# Substitutions in a minibinder against an Orbaceae thiol:disulfide interchange protein

The binder covered a surface of this Orbaceae thiol:disulfide interchange protein where helices and loops present nonpolar patches bordered by charged side chains. All structures and binding effects here are computational estimates that still await experimental testing.

Target sequence: MKKILLLISLLLINNSSFAVDTNSDTTDIVEGKQYTKLLQLPSQQQEVIEFFSFYCGACYMAETQFHIADVIKANLPEGAVFKKYHIENFGGLSKELSEAWAIAHVLDLTDAFSKAIFEGIHRDKTISTPEDIQKVFAQLGVPSDKYESMKSNILVKSFLTQQSAAIDKLRPISVPSFYVNGKYQLNGRELNQTNEDLWIKDHSRVINYLLGLDDK

Starting binder, 89 residues: MLTAKFFLLLLQQYIFRLRNLEDRPEELEEIEEEVDDLLERYLEENEDNLDEREEAVKEVFEDFGDPDNEELRKRIYRRAMRRFREVRQ

Modelled complex:
Amino acid sequence: MKKILLLISLLLINNSSFAVDTNSDTTDIVEGKQYTKLLQLPSQQQEVIEFFSFYCGACYMAETQFHIADVIKANLPEGAVFKKYHIENFGGLSKELSEAWAIAHVLDLTDAFSKAIFEGIHRDKTISTPEDIQKVFAQLGVPSDKYESMKSNILVKSFLTQQSAAIDKLRPISVPSFYVNGKYQLNGRELNQTNEDLWIKDHSRVINYLLGLDDK
Amino acid sequence: MLTAKFFLLLLQQYIFRLRNLEDRPEELEEIEEEVDDLLERYLEENEDNLDEREEAVKEVFEDFGDPDNEELRKRIYRRAMRRFREVRQ
């Protein structure tokens, strides 16, 4: 049985680079500082919701340079889910991009799609019409007729309904913004701003604290 | 250390938040003071030259062009540009 022990050892060596070791000390976390408690009913499951816009420069940097969502996801407790929703009231193609974001979720293309759209808006300046969004999907292997048919797909409509419901409930006034259990809003300005690494880690630390809070 | 990338990310979050503060002058004043403090830290800690830092700030205000908060953005922009002029004197 020596071969089984060697396989277990090799698997432990190949850990993901997105997992980070976070400080478990939470005695400094105070309501009204790192987070605000909302007058809302808690969600049915442990969840983190990020609201973003593809037009938002901070969202672009958070996704492509700081990897905040990846750090959060890599450190979530078992049973918690991460949800990312696009707001519709910021920028000229916001509604079209919200629909496209739903389609990207159903097709499992969110990473490639988000990178292409963020770069197309902020770096390359190539996204100015709904046709430009379709061209991005075509480059990802989704031809125009499939993209159009996906607009009526029941899973896409379900995602859009969930996205709209979350926006209506939580009414985000900033992006990127993070909501925990439908009841707590992170105050990113009060997270540790000593440097970017500590600021990124503090998102995960405070979110995990909030996921474990007693709602009573 | 407040790197240029980190400063610009934080500044954009304040500028986007200016939406919906038109009716809340006390909150707007708090945001303006926080932006002033962030800018002072950027000027003290950043290694880039002053012209490059000023240009980076201008680009944030140009790229973060939500028309719904344009007057509030212009107010914060003028405040930041005045600070760059003062530092040069």

The binder's first helix ran from target Phe66 and Trp199 toward target Phe90 and Val175. Each round made substitutions in the baseline, the best binder so far, and was compared with it.

## Round 1: Q12P + F16K + E34R

Q12P + F16K + E34R was predicted to impair binding strongly, and no reliable pose emerged. Proline may have distorted the first helix, while lysine put charge where binder Phe16 had packed against target Phe90 and Val175. Binder Glu34, formerly paired with target Arg189, became a like charge.

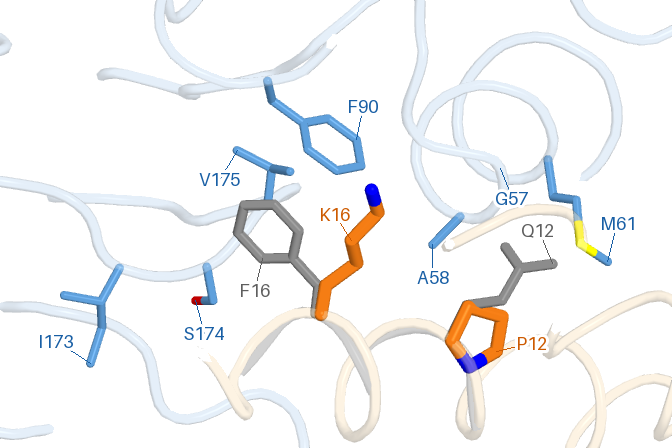
F16K and Q12P laid onto the earlier pose near target Ala58, Phe90 and Val175, with old side chains gray, new ones orange and target residues blue. Only one of the repeated predictions is pictured each time, with dashes for its possible hydrogen bonds; the description keeps to bonds found in a majority of the models.

## Round 2: K5R + L10F

K5R + L10F was computed to be unfavorable. In the first helix, binder Lys5 had rested on target Gln65, and binder Leu10 on target Gln193 and Trp199. The variant could not be placed dependably, leaving the effect of these conservative changes unexplained.

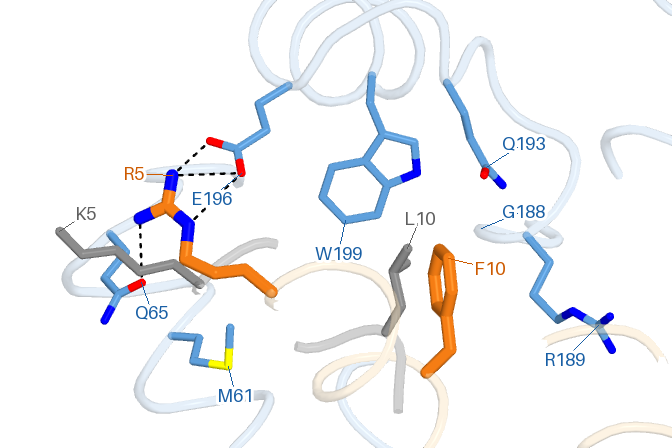
K5R and L10F with target Gln65, Gln193 and Trp199.

## Round 3: F6R + F16W + R41Y

A large predicted impairment of binding followed F6R + F16W + R41Y, whose pose was uncertain. Arginine brought charge where binder Phe6 had met target Phe66 and Trp199, tryptophan enlarged position 16, and tyrosine replaced a second-helix arginine hydrogen-bonded to the target backbone. Any could have contributed.

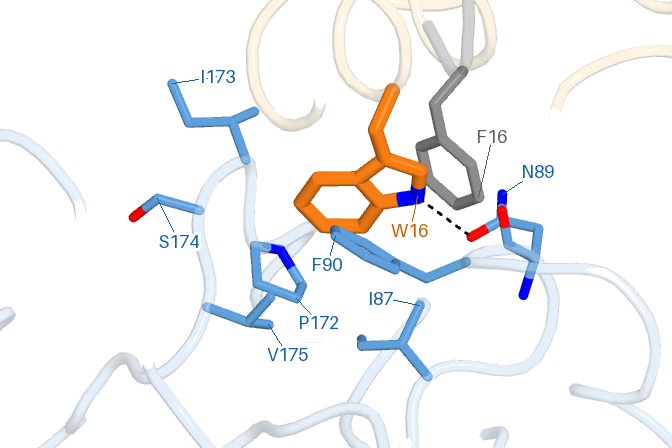
F16W with target Phe90, Ile173 and Val175.

## Round 4: T3H + Q12H + R17Q

T3H + Q12H + R17Q was predicted to impair binding. Binder His3 lost threonine's hydrogen bond to target Glu196, and binder His12 reached target Met61 but lost glutamine's bond to the target Ala58 backbone. These losses may have outweighed removing binder Arg17's positive charge near target Arg189.

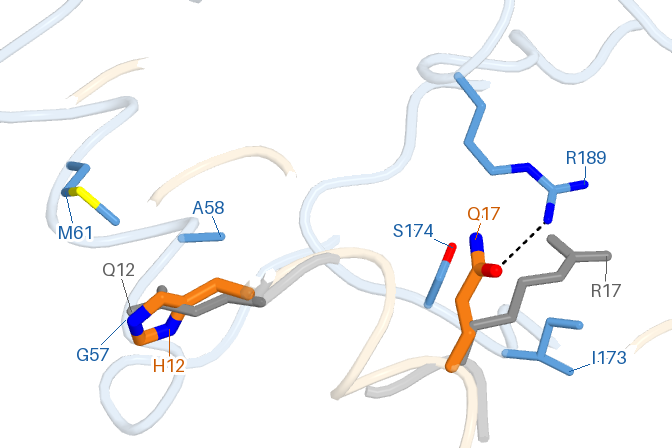
Q12H and R17Q with target Ala58, Met61 and Arg189.

## Round 5: Q13I + R41E + F64T

Q13I + R41E + F64T was computed to be highly unfavorable and yielded no trustworthy pose. Binder Gln13 had only grazed target Val175 and Pro176, and binder Phe64 had no steady contact. Glutamate could not donate binder Arg41's hydrogen bonds to the backbone of target Gln193 and Thr194, one possible cause.

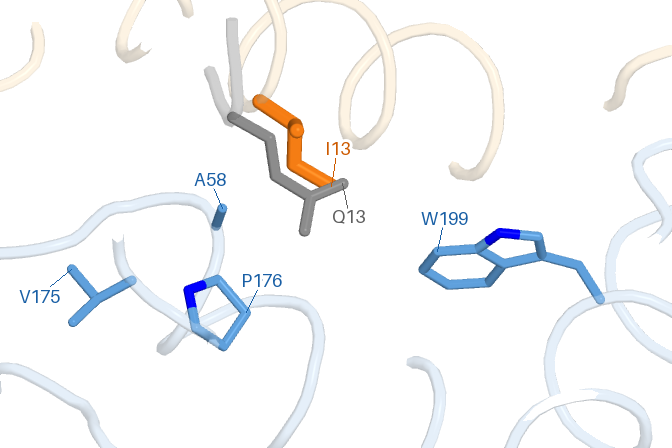
Q13I with target Val175, Pro176 and Trp199.

## Round 6: F6I + L10F + R19H

F6I + L10F + R19H was predicted to improve binding and became the baseline. Binder Ile6 still packed against target Phe66 and Trp199, while binder Phe10 extended leucine's contacts to target Gly188 and Arg189. Binder His19 traded a hydrogen bond to the target Asn89 backbone for packing on target Phe90. Since L10F had also appeared in round 2, the smaller residue one turn away may have helped accommodate its ring.

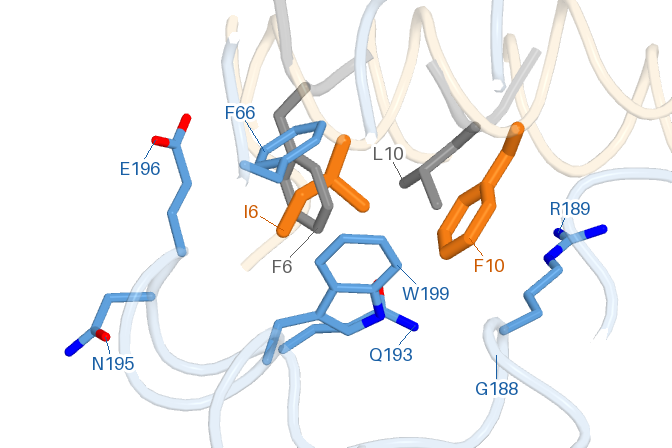
F6I and L10F with target Phe66, Arg189 and Trp199.

## Round 7: L9M + Q12Y

The pair L9M + Q12Y was computed to be unfavorable. Binder Met9 kept leucine's partners, including target Phe66 and Trp199, and binder Tyr12 added target Met61. Elsewhere, binder Asp37 lost a salt bridge to target Arg189, but the local contacts offered no clear explanation.

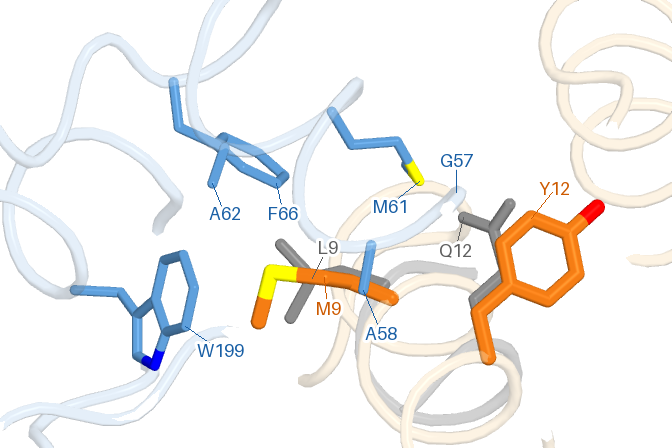
L9M and Q12Y with target Ala58, Met61 and Phe66.

## Round 8: L9G + Q13N + R24K

Binding was predicted to be severely impaired by L9G + Q13N + R24K, with no convincing pose. Glycine removed the side chain facing target Met61 and Phe66 and probably weakened the helix. Asparagine may have been too short for binder Gln13's hydrogen bond to the target Pro176 backbone. Binder Arg24 had touched target Ile173.

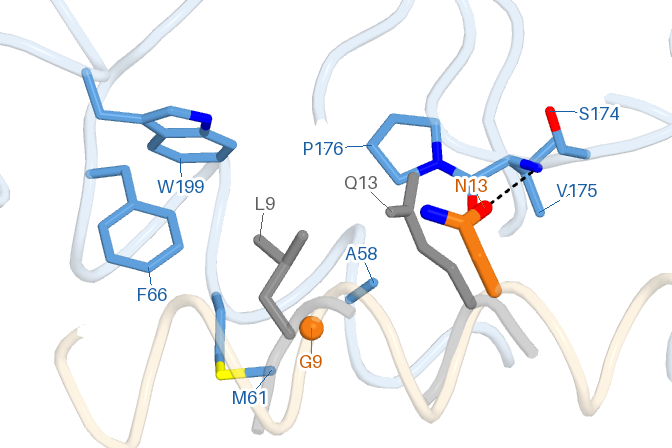
Q13N and L9G with target Met61, Phe66 and Pro176.

## Round 9: K5L + L9W + R24M

K5L + L9W + R24M was predicted to impair binding. Binder Leu5 gave up lysine's salt bridge to target Glu196, and binder Met24 left target Ile173. Binder Trp9 reached target Ile68 and Pro176, but the pose shifted and binder Gln13 stopped packing on that proline, suggesting crowding.

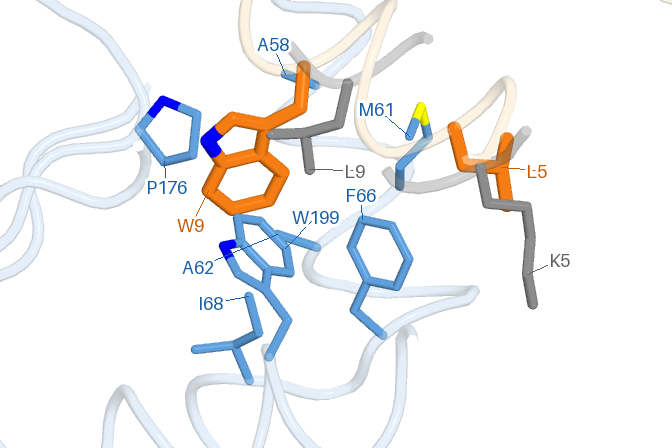
L9W and K5L with target Phe66, Ile68 and Pro176.

## Round 10: Q13E + F16W + D66S

Q13E + F16W + D66S was computed to be strongly unfavorable. Binder Glu13 gained a salt bridge to target Arg189 but lost its bond to the target Pro176 backbone, plausibly because glutamate lacks a side-chain donor. Binder Trp16 left target Ile173 and reached target Ser53 and Cys56. In a binder loop, Ser66 bonded to the backbone of target Tyr55 instead of Gly91.

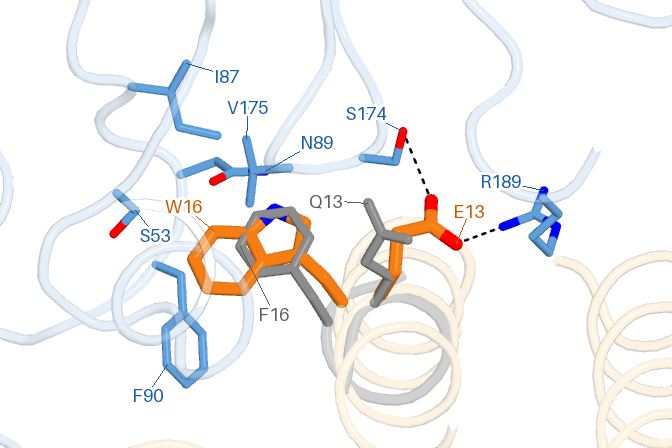
F16W and Q13E with target Phe90, Ser174 and Arg189.

## Round 11: M1F + E27A

The computed effect of M1F + E27A was unfavorable. Binder Phe1 gained a backbone hydrogen bond with target Gln193, and binder Ala27 lost a marginal contact with target Ile173. Salt bridges to target Arg189 and Lys125 disappeared elsewhere, so the cost may have been indirect.

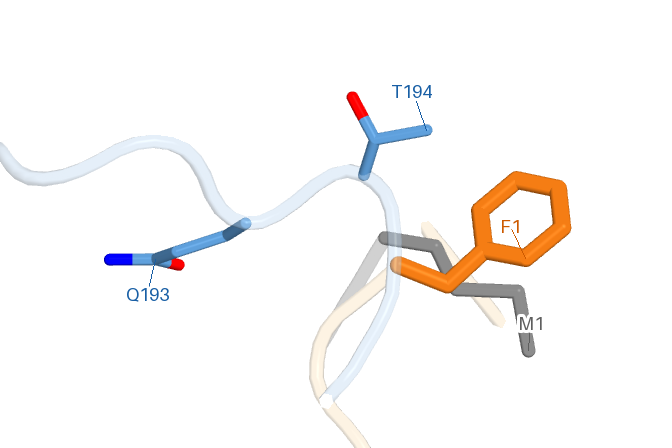
M1F with target Gln193 and Thr194.

## Round 12: F10S + R24L

F10S + R24L was predicted to impair binding greatly, leaving the pose unresolved. Serine probably could not replace the ring spanning target Gly188, Arg189, Gln193 and Trp199, although the loop residue touching target Ile173 changed too.

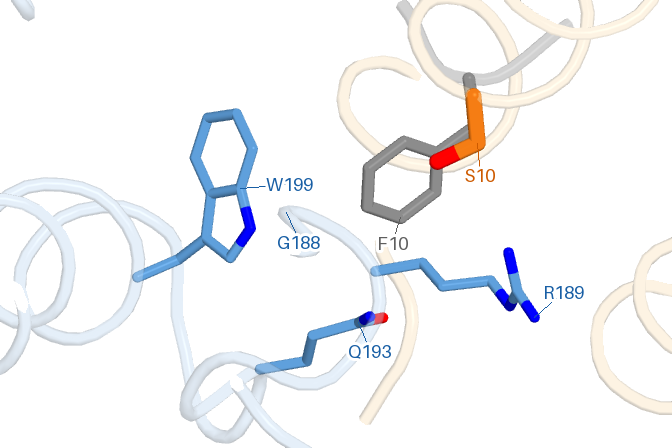
F10S with target Arg189, Gln193 and Trp199.

## Round 13: K5R + G65P

K5R + G65P was computed to be favorable and was carried forward. Binder Arg5 preserved the salt bridge to target Glu196 and added a hydrogen bond to target Gln65. Binder Pro65 packed against target Tyr55 and Phe90, where glycine had made little contact, and may have stiffened its loop. The contrast with round 2 suggested that K5R depended on accompanying residues.

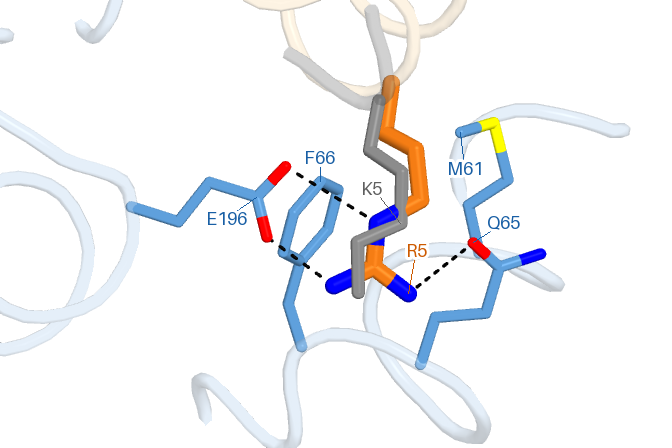
K5R with target Gln65, Phe66 and Glu196.

## Round 14: M1I + F16K + N20G

M1I + F16K + N20G was predicted to impair binding sharply. Binder Ile1 kept the backbone bond with target Gln193, but binder Lys16 lost phenylalanine's packing on target Ile87, Ile173 and Ser174. Charge probably suited this largely nonpolar patch poorly, and binder Gly20 may have loosened the helix end.

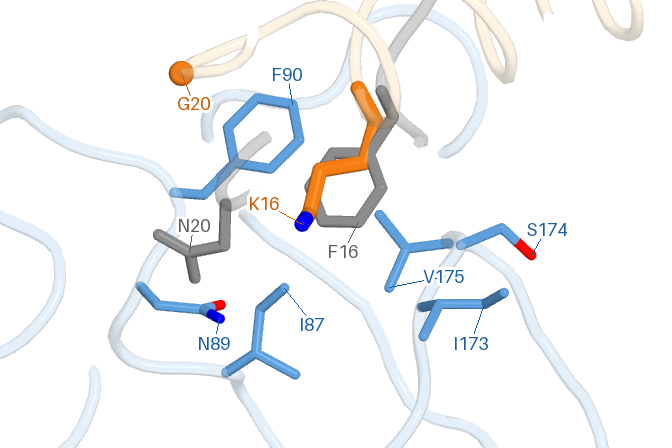
F16K and N20G with target Ile87, Phe90 and Ile173.

## Round 15: L9V + F64E + Y77L

L9V + F64E + Y77L was predicted to improve binding and formed the new baseline. Binder Val9 retained target Met61 and Phe66 while releasing Ala58 and Trp199. Binder Glu64 lost phenylalanine's contact with target Phe90, and position 77 remained outside the interface. Binder Gln13 gained a hydrogen bond to target Ser174, perhaps because valine let the helix settle, though no substitution was isolated.

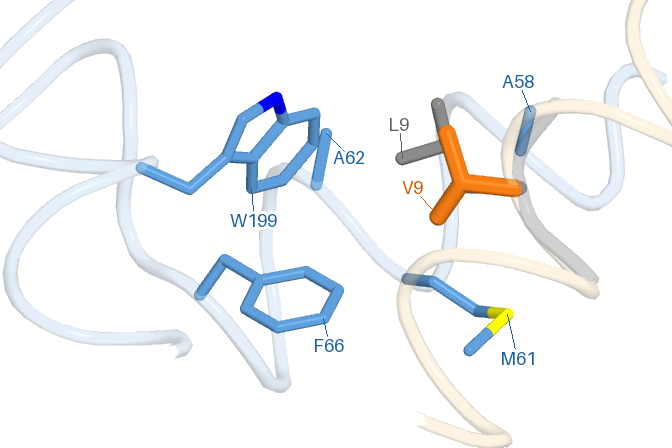
L9V with target Met61, Phe66 and Trp199.

## Round 16: I6H + L38E + D63E

I6H + L38E + D63E was computed to be very unfavorable, without a credible pose. The more polar histidine may have suited target Phe66 and Trp199 poorly. The other substitutions altered binder Leu38, which had packed on target Arg189, and binder Asp63, which had paired with target Lys125.

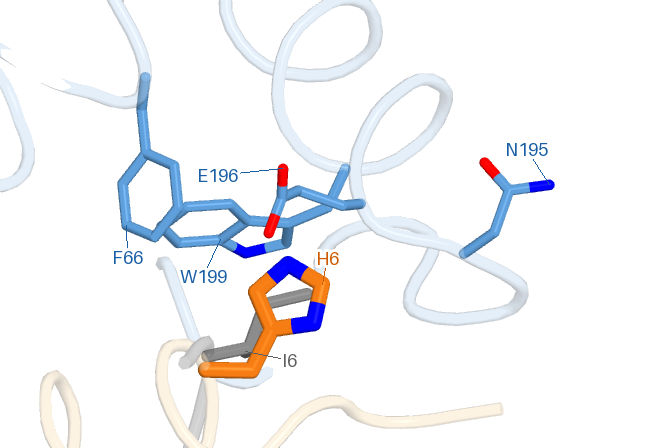
I6H with target Phe66, Glu196 and Trp199.

## Final design and target preferences

The best design came from round 15 and carried K5R + F6I + L9V + L10F + R19H + F64E + G65P + Y77L. Its predicted binding was far better than the starting binder's, with a confidently modelled interface.

Final sequence: MLTARIFLVFLQQYIFRLHNLEDRPEELEEIEEEVDDLLERYLEENEDNLDEREEAVKEVFEDEPDPDNEELRKRILRRAMRRFREVRQ

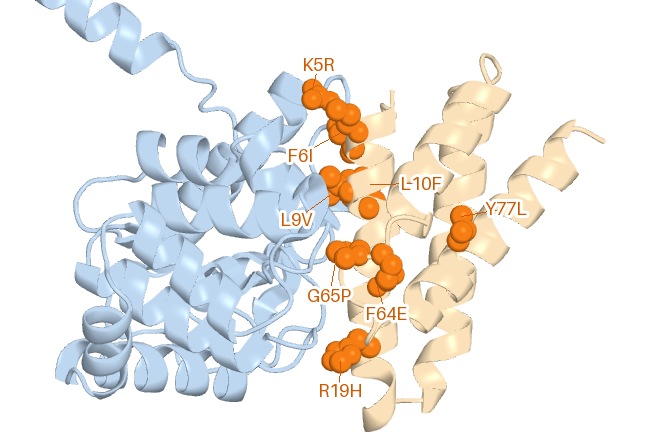
The final complex, with the target pale blue, the binder pale orange and side chains differing from the start as orange spheres.

Because substitutions were tested in groups, preferences at single positions remained inferences. The predictions favored compact aliphatic residues at binder positions 6 and 9 against target Phe66, with phenylalanine at 10 beside target Trp199 and at 16 among target Ile87, Phe90 and Val175. They also favored binder Arg5 opposite target Glu196 and Gln65, Gln13 bonding to target Ser174 and Pro176, and Gln12 over target Gly57 and Ala58. Binder Pro65, finally lying against target Ile121 and His122, and Asp63, paired with target Lys125, extended the interface.

The predictions argued against polar or charged residues at binder positions 6 and 10, glycine or long side chains at 9, proline or aromatic rings at 12, and lysine or tryptophan at 16. Every variant replacing binder Gln13, Arg24 or Arg41 was also computed to be unfavorable.